The target was the bacterial tRNA threonylcarbamoyladenosine biosynthesis protein TsaE.

Target sequence: MLHTQFLANESETLALGTSWASSLHAPLVVYLQGDLGAGKTTFTRGLLRGMGHDGAVKSPTYAIVESYPLAQQTVHHFDLYRFATPDEWEDAGLDDLIANSICLIEWAEQGGDYVPAPDLLIQLTHQENGRLCTIKAVSAQGKEALQQWTN

Starting minibinder sequence: QVLPPDTEADARPHVDQQFKRITFDQKRQYLEALYNSIQEPAKTDPEARAMFNVVQRAMPELAAEAQ

This is the structural model for those sequences.
């Protein structure tokens, strides 16, 4: 299952993230893919705002994970950019965070096979005057989330 | 009930629906970006291949509209 959408500006990326807030239900693993500045954190900010978070949202590049214990469910936002080796996932005990949570994972490839398999793949790609977003459902739970989503 | 696009028959209406939301110049950028994003997955993934085939036909159609 594949969704594609052109995003003309940051506000559209933010709005796309917000539109998913009622469709994502724990447990769920989401890979956020794209180069630096492609809009992964903007999407995440929109999503968390839609779930009731009213604070700052930034990528946890140095902290590895930032956790949001929201009213209906917990969201863990990971950034693996700084991993030297994939086994840092296990060494940091990150498997302990996965149960009963929504996991948003930036730079998941840096964790190799240690990182849980995705339910959804969200890719943001820079364009001249905007971004392409593609959303692929890769599991039954991912397909259910995409089917419930009506943007 | 709206079903996600997962065949060529579903992929073309999806592209047409996105086209309604964007300018002509943005349509070109959308198709080019989508082509580049799904070209490699299309070799092994039937859903990506269906979308890729639709994009390949839509690109020259859009170029003809610019004439």
């Amino acid at each position: 299952m594949l969704h594609t959408q052109f995003l003309a500006n940051e506000s559209e990326t933010l709005a796309l993230g917000t539109s998913w807030a009622s469709s994502l239900h724990a447990p769920l693993v989401v890979y956020l893919q794209g180069d630096l500045g492609a809009g992964k954190t903007t999407f995440t900010r929109g999503l968390l705002r839609g779930m009731g978070h009213d604070g700052a949202v930034k990528s946890p590049t140095y902290a590895i994970v930032e956790s949001y214990p929201l009213a209906q469910q917990t969201v863990h936002h990971f950034d693996l950019y700084r991993f030297a080796t994939p086994d840092e996932w296990e060494d940091a005990g990150l498997d302990d965070l996965i149960a009963n949570s929504i996991c948003l994972i930036e730079w998941a490839e840096q964790g190799g096979d240690y990182v849980p398999a995705p339910d959804l793949l969200i890719q943001l790609t820079h364009q001249e005057n905007g971004r392409l977003c593609t959303i692929k459902a890769v599991s039954a739970q991912g397909k259910e989330a995409l089917q419930q989503w009506t943007n | 009930q709206v079903l996600p696009p997962d065949t060529e028959a579903d992929a073309r209406p999806h592209v047409d629906q996105q086209f309604k939301r964007i300018t002509f110049d943005q349509k070109r950028q959308y198709l080019e970006a989508l082509y580049n994003s799904i070209q490699e997955p299309a070799k092994t993934d039937p859903e990506a291949r269906a979308m890729f085939n639709v994009v390949q036909r839509a690109m020259p159609e859009l170029a003809a509209e610019a004439q």

All structures and binding outcomes below were computed, and none was measured.

In round 1, Ser37Val was predicted to stabilize the complex greatly. Ser37, in the binder's second helix, had hydrogen-bonded to target Gln123, whereas valine rested against target Thr125 and Leu132. Covering this partly nonpolar strand surface was probably worth more than a hydrogen bond for which water could compete. Val37 entered the parent sequence, the best design so far, from which each new variant was made.

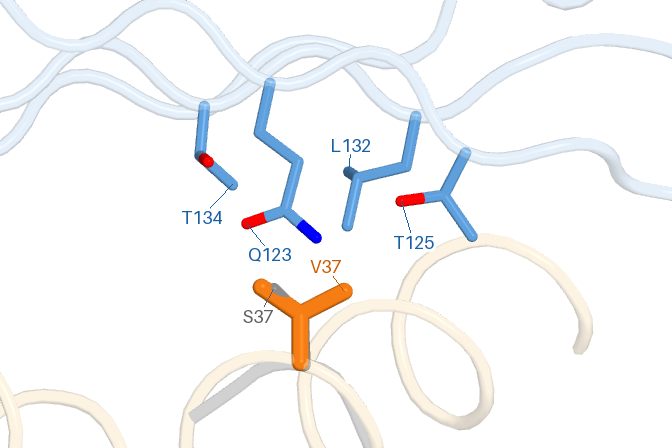
Ser37Val is shown with the old side chain in gray, the new one in orange, and target Gln123, Thr125, Leu132 and Thr134 in blue. Throughout, dashed lines are the polar contacts of just the one model drawn; a bond that most other predictions lack is treated as absent in the text.

Round 2, Gln17Lys with Ile22Leu, was a predicted improvement on the parent sequence. Binder position 17, in the first helix, had no steady target contact before or after, and loop residue 22 stayed against target Phe6. Elsewhere, binder Arg21 gained a salt bridge to target Glu12, and binder Gln29 met target Glu128. Leucine's different branching may have settled this region, although the two mutations were not separated. Both were kept.

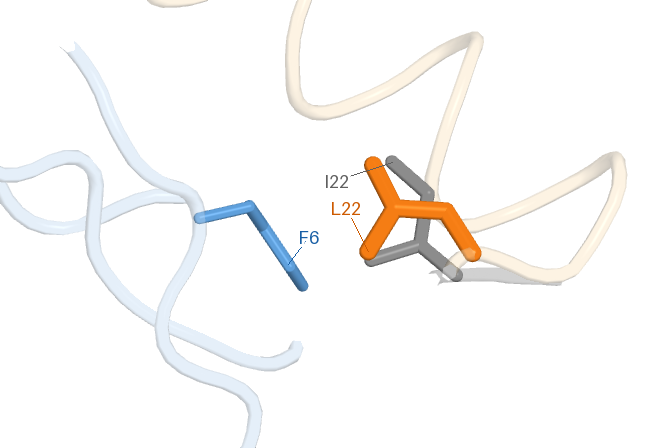
Ile22Leu is shown beside target Phe6.

With Tyr30Val and Glu47Trp in round 3, the modelled association seemed to deteriorate sharply. Binder Tyr30, in the second helix, had hydrogen-bonded to target Thr4 and lain across Thr4, Gln5, Phe6 and Leu132. Binder Glu47, in the third helix, had touched target Met1 and bonded to its backbone. The variant could not be placed reliably, so its contacts were unknown, but valine lacks tyrosine's reach and tryptophan lacks glutamate's acceptor oxygens. Neither was kept.

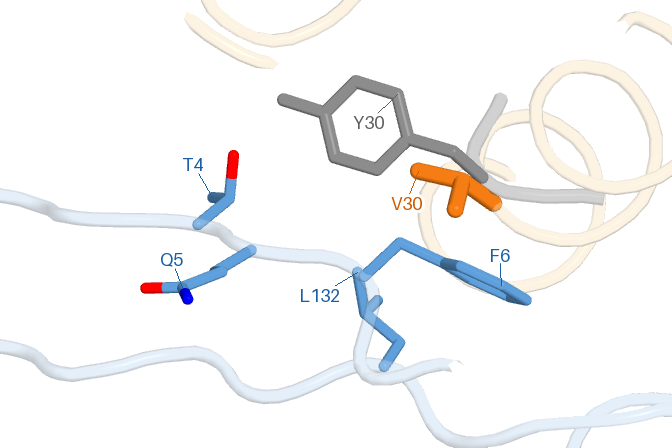
Tyr30Val is laid onto the parent's pose, with target Thr4, Gln5, Phe6 and Leu132.

In round 4, Asp6Phe with Ala33Gly was predicted to be roughly binding-neutral. Phenylalanine gave the binder's opening loop a new contact with target Leu2, while glycine in the second helix gave up most of alanine's contact with target Gln127 and Leu132. Binder Gln29 gained hydrogen bonds to target Glu128 and Asn129, but some packing was lost elsewhere. Gains and losses may have cancelled, and the parent sequence stood.

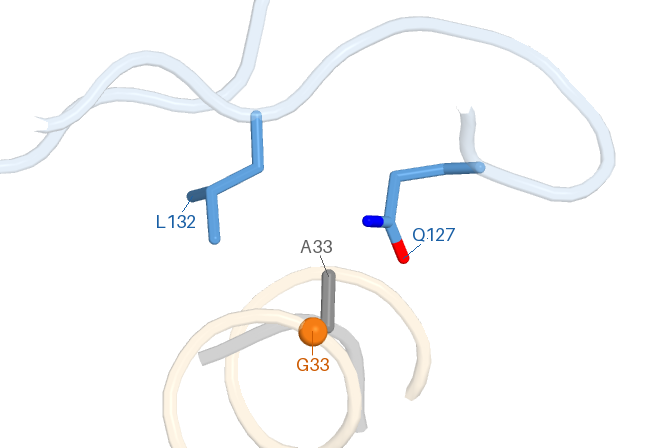
Ala33Gly is shown with target Gln127 and Leu132.

The computed outcome of round 5, Leu22Met with Met51Ile, was a strongly destabilized complex. Binder Leu22 had leaned on target Phe6, and Met51, in the third helix, on target Leu2. No dependable bound structure emerged for the variant. Both mutations preserved hydrophobic character, which suggested that shape mattered at one or both sites: methionine is long and flexible, whereas isoleucine branches close to the backbone. The pair was dropped.

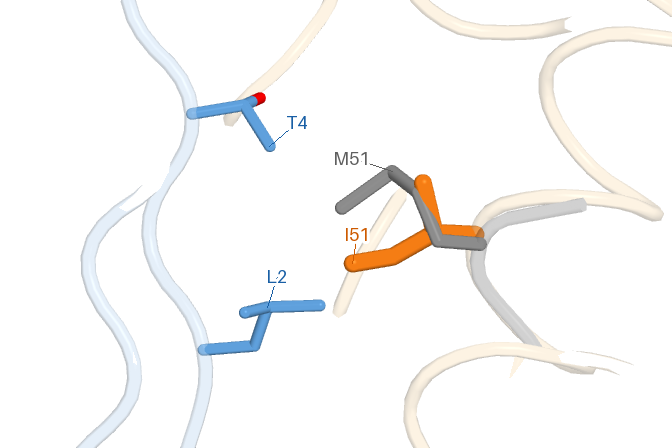
Met51Ile is shown with target Leu2 and Thr4.

Round 6, His14Gln with Ala33Gly, improved on the parent sequence in the prediction. Binder His14, in the first helix, had touched target His3 and Thr4 and hydrogen-bonded to Thr4. Glutamine kept the bonds to Thr4 and added one to the backbone of target Leu2, plausibly because an amide can both donate and accept along a strand edge. Binder Gln18 and Gln29 gained bonds to the backbones of target Phe6 and Glu128, respectively, while Gly33 again only grazed target Gln127 and Leu132. Both mutations were carried forward.

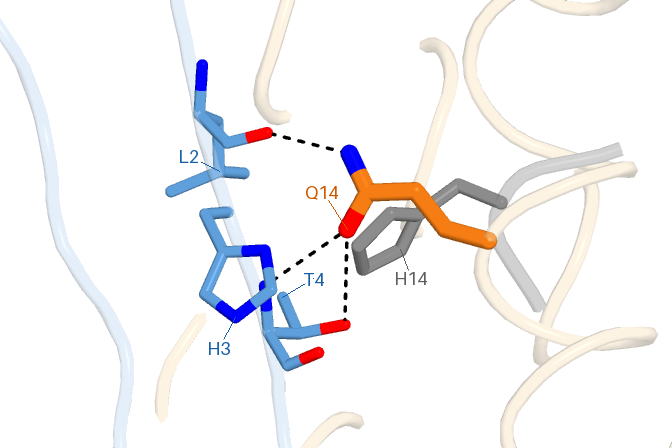
His14Gln is shown with target Leu2, His3 and Thr4.

With Ala9Glu and Pro60Ala in round 7, the predicted association seemed to deteriorate severely. Neither binder position, in the first and third helices respectively, had been in steady contact with the target, and the variant had no trustworthy placement. The contacts did not explain this result. The parent sequence stayed as it was.

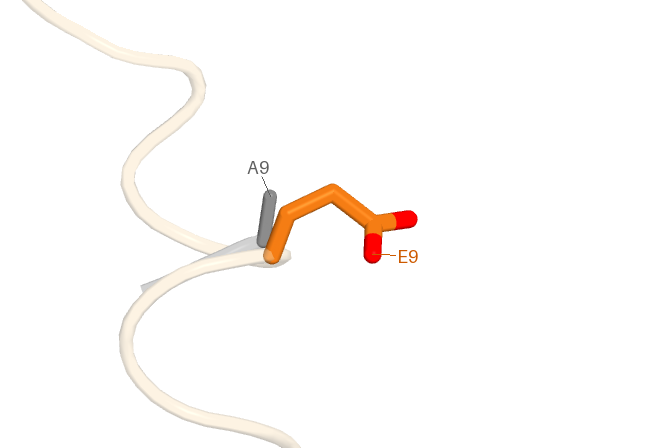
Ala9Glu is shown with no target residue near enough to draw.

In round 8, Leu3Tyr, Asp6Met and Ala48Val together helped predicted binding. Binder loop positions 3 and 6 had lacked steady partners. Tyr3 now lay against target Met1, Lys143, Glu144 and Gln147 and hydrogen-bonded to Glu144, while Met6 reached target Leu2. In the binder's third helix, Ala48 had only brushed target Leu2, whereas valine met target Lys136. The new side chains probably helped by burying more surface, though none could be credited alone. All three joined the parent sequence.

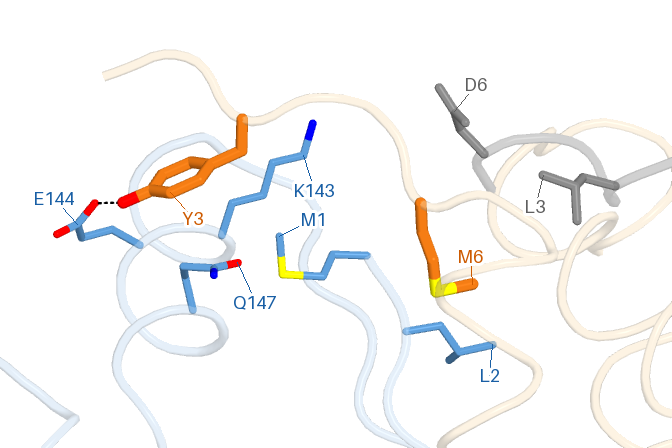
Leu3Tyr and Asp6Met are shown with target Met1, Leu2, Lys143, Glu144 and Gln147, the old binder laid onto the new pose.

Round 9 combined Tyr3His, Tyr30Val and Leu34His, which greatly destabilized the modelled complex. Binder Tyr3 had reached the target helix around Glu144, while Tyr30 and its second-helix neighbour Leu34 had jointly covered target Thr4 and Leu132. The variant's position on the target was unresolved. Shrinking one central side chain and making another polar could have spoiled that packing, and the loop mutation may have contributed. None was retained.

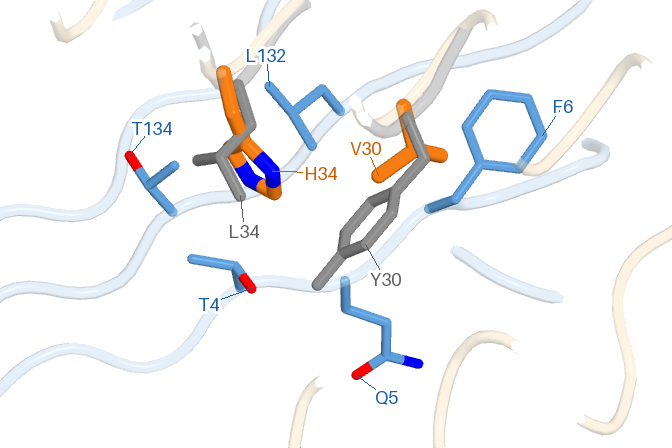
Tyr30Val and Leu34His are laid onto the parent's pose, with target Thr4, Gln5, Phe6, Leu132 and Thr134.

Round 10, Tyr3Val with Gln14His, was a predicted regression from the parent sequence. Of tyrosine's target partners, the shorter valine kept only Lys143. Histidine touched target His3 and Thr4 and bonded to Thr4, but lacked glutamine's bond to the Leu2 backbone. Binder Gln18 also lost its bond to target Phe6, and binder Met51 its contact with target Thr4. Either mutation could have been responsible, and neither was kept.

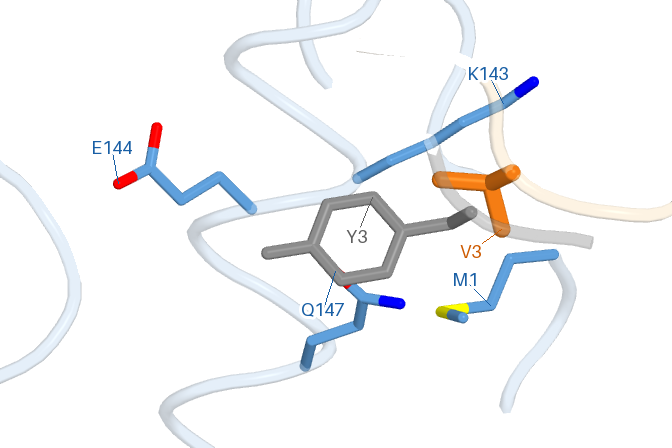
Tyr3Val is shown with target Met1, Lys143, Glu144 and Gln147.

With Tyr3Val and Ile38Leu in round 11, the computed association seemed to hold. Binder Val3 again reached only target Lys143. In the second helix, Leu38 settled against target Leu2, which isoleucine had scarcely reached, while binder Gln29 lost a bond to target Asn129 and binder Val37 lost contact with target Leu132. Either leucine compensated for the missing tyrosine, or the tyrosine mattered less than its contacts implied. The parent sequence was unchanged.

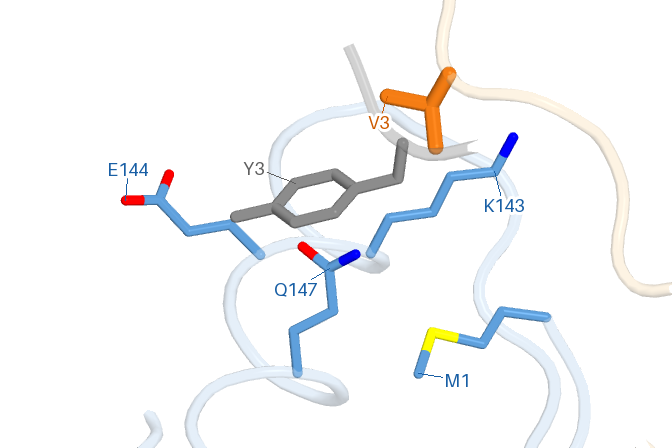
Tyr3Val is drawn alongside target Met1, Lys143, Glu144 and Gln147.

In round 12, Gln1His with Leu22Phe greatly hindered predicted binding. The binder's first residue had no steady target contact in either form. Phe22 still met target Phe6, but binder Gln26 and Gln29 lost their contacts with that residue, and binder Arg28 lost its salt bridge to target Glu128. New links from binder Gln29 to target Glu128 and binder Glu47 to target Lys143 apparently did not compensate. The larger ring may have crowded its neighbours away from Phe6. Both mutations were discarded.

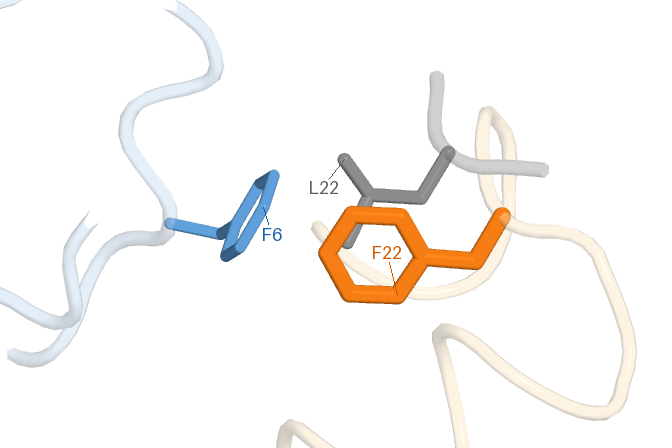
Leu22Phe is shown beside target Phe6.

In round 13, Gln29Asn with Glu47Met was predicted to destabilize the complex severely. Binder Gln29, in the second helix, had touched target Phe6 and hydrogen-bonded to the target loop at Glu128 and Asn129. Binder Glu47 had bonded to the backbone of target Met1 and formed a salt bridge with target Lys136. No reliable arrangement was found for the variant. Asparagine, one carbon shorter, may have fallen short of the loop, and methionine offered no charge. Neither was adopted.

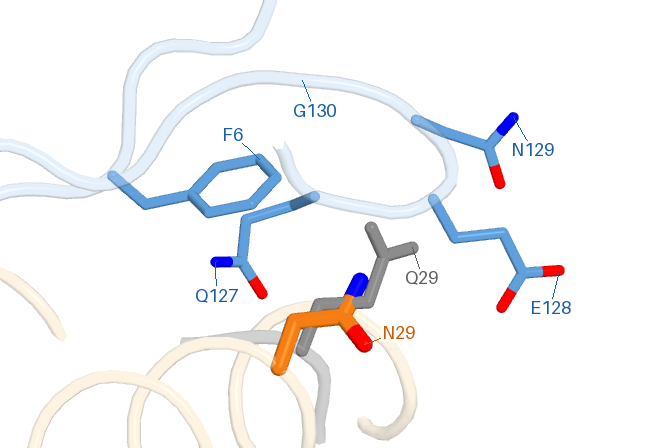
Gln29Asn is laid onto the parent's pose, with target Phe6, Gln127, Glu128, Asn129 and Gly130.

Round 14, Glu47Leu alone, was a large computed regression from the parent sequence. The variant could not be positioned with confidence, and leucine's side chain could replace neither the hydrogen bond to target Met1 nor the salt bridge to target Lys136. This round isolated position 47. A need for the carboxylate was the likeliest reading, consistent with the earlier tryptophan and methionine variants. Glu47 stayed.

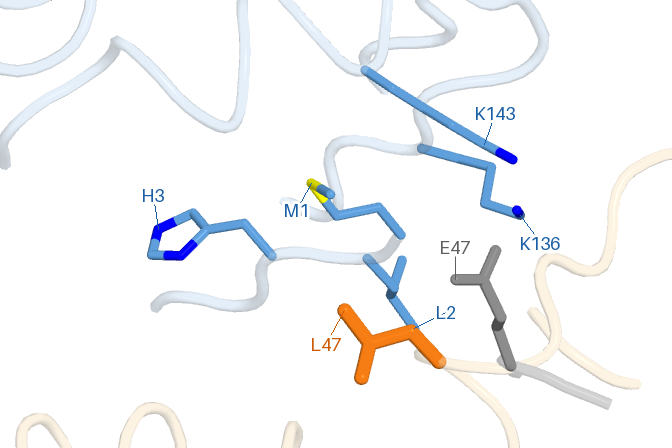
Glu47Leu is laid onto the parent's pose, with target Met1, Leu2, His3, Lys136 and Lys143.

In round 15, Leu22Phe with Arg28Gln strongly hindered modelled binding. Binder Leu22 had rested on target Phe6, and Arg28, in the second helix, had paired with target Glu128. The new contacts were too uncertain to read. Phenylalanine may again have been too bulky, and neutral glutamine could not form the salt bridge, but the effects were not separable. The pair was left out.

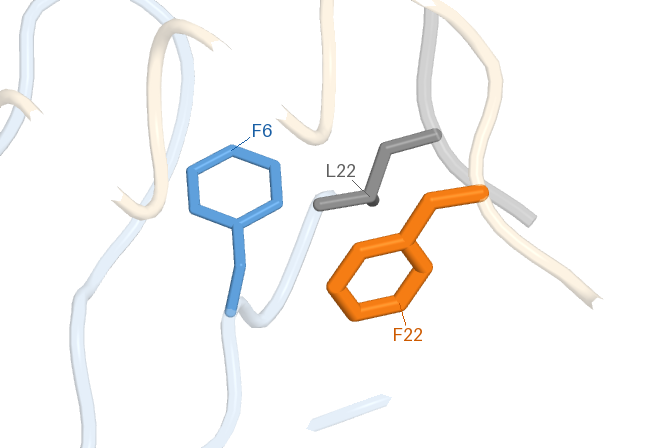
Leu22Phe is drawn with target Phe6.

With Gln14His and Val48Ile in round 16, the predicted association seemed to deteriorate. Isoleucine kept valine's contact with target Lys136. As in round 10, histidine bonded to target Thr4 but not Leu2, binder Gln18 lost its bond to target Phe6, and binder Met51 left target Thr4. Binder Tyr3 also lost its packing against target Glu144. The repeated pattern pointed toward histidine without proving it responsible. Neither mutation was kept.

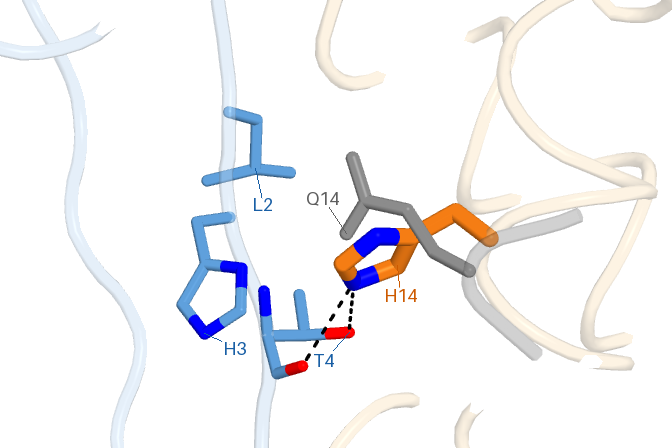
Gln14His is shown with target Leu2, His3 and Thr4.

The best design overall was that of round 8, carrying Leu3Tyr, Asp6Met, His14Gln, Gln17Lys, Ile22Leu, Ala33Gly, Ser37Val and Ala48Val. It ranked far above the start in predicted binding, and its interface was modelled with confidence.

Final sequence: QVYPPMTEADARPQVDKQFKRLTFDQKRQYLEGLYNVIQEPAKTDPEVRAMFNVVQRAMPELAAEAQ

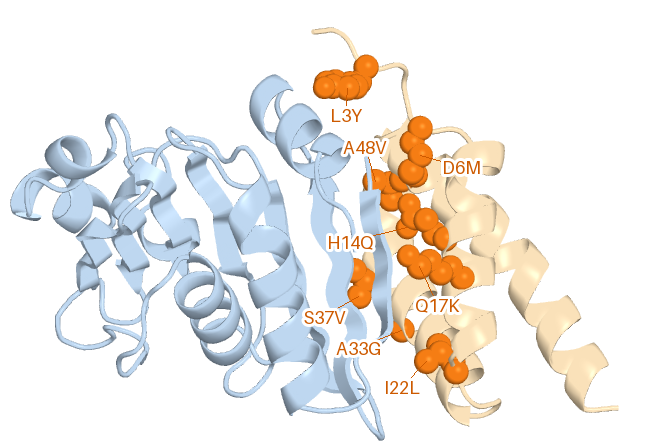
The whole final complex is shown with the target in pale blue, the binder in pale orange, and side chains that differ from the start as orange spheres.

For this target, the predictions favored nonpolar cover over the strands, with binder Tyr30 and Leu34 on target Thr4 and Leu132, binder Leu22 on target Phe6, and binder Met51 on target Leu2. Around that centre they favored well-placed polar groups: binder Gln14 and Gln18 along the backbone of the target's first strand, and binder Arg28 and Gln29 at the target's Glu128–Asn129 loop. Only two preferences were isolated, namely valine over serine at binder position 37, facing target Thr125 and Leu132, and glutamate over leucine at 47, facing target Met1 and Lys136. Binder Tyr3, Met6 and Val48 were favored as a group, although the tyrosine appeared replaceable alongside Leu38.

The predictions argued most directly against a nonpolar residue at binder position 47. From combined mutations, and so less certainly, they also argued against shortening residue 29 or 30, removing the charge at 28, or placing histidine at 14 or 34, phenylalanine or methionine at 22, or isoleucine at 51.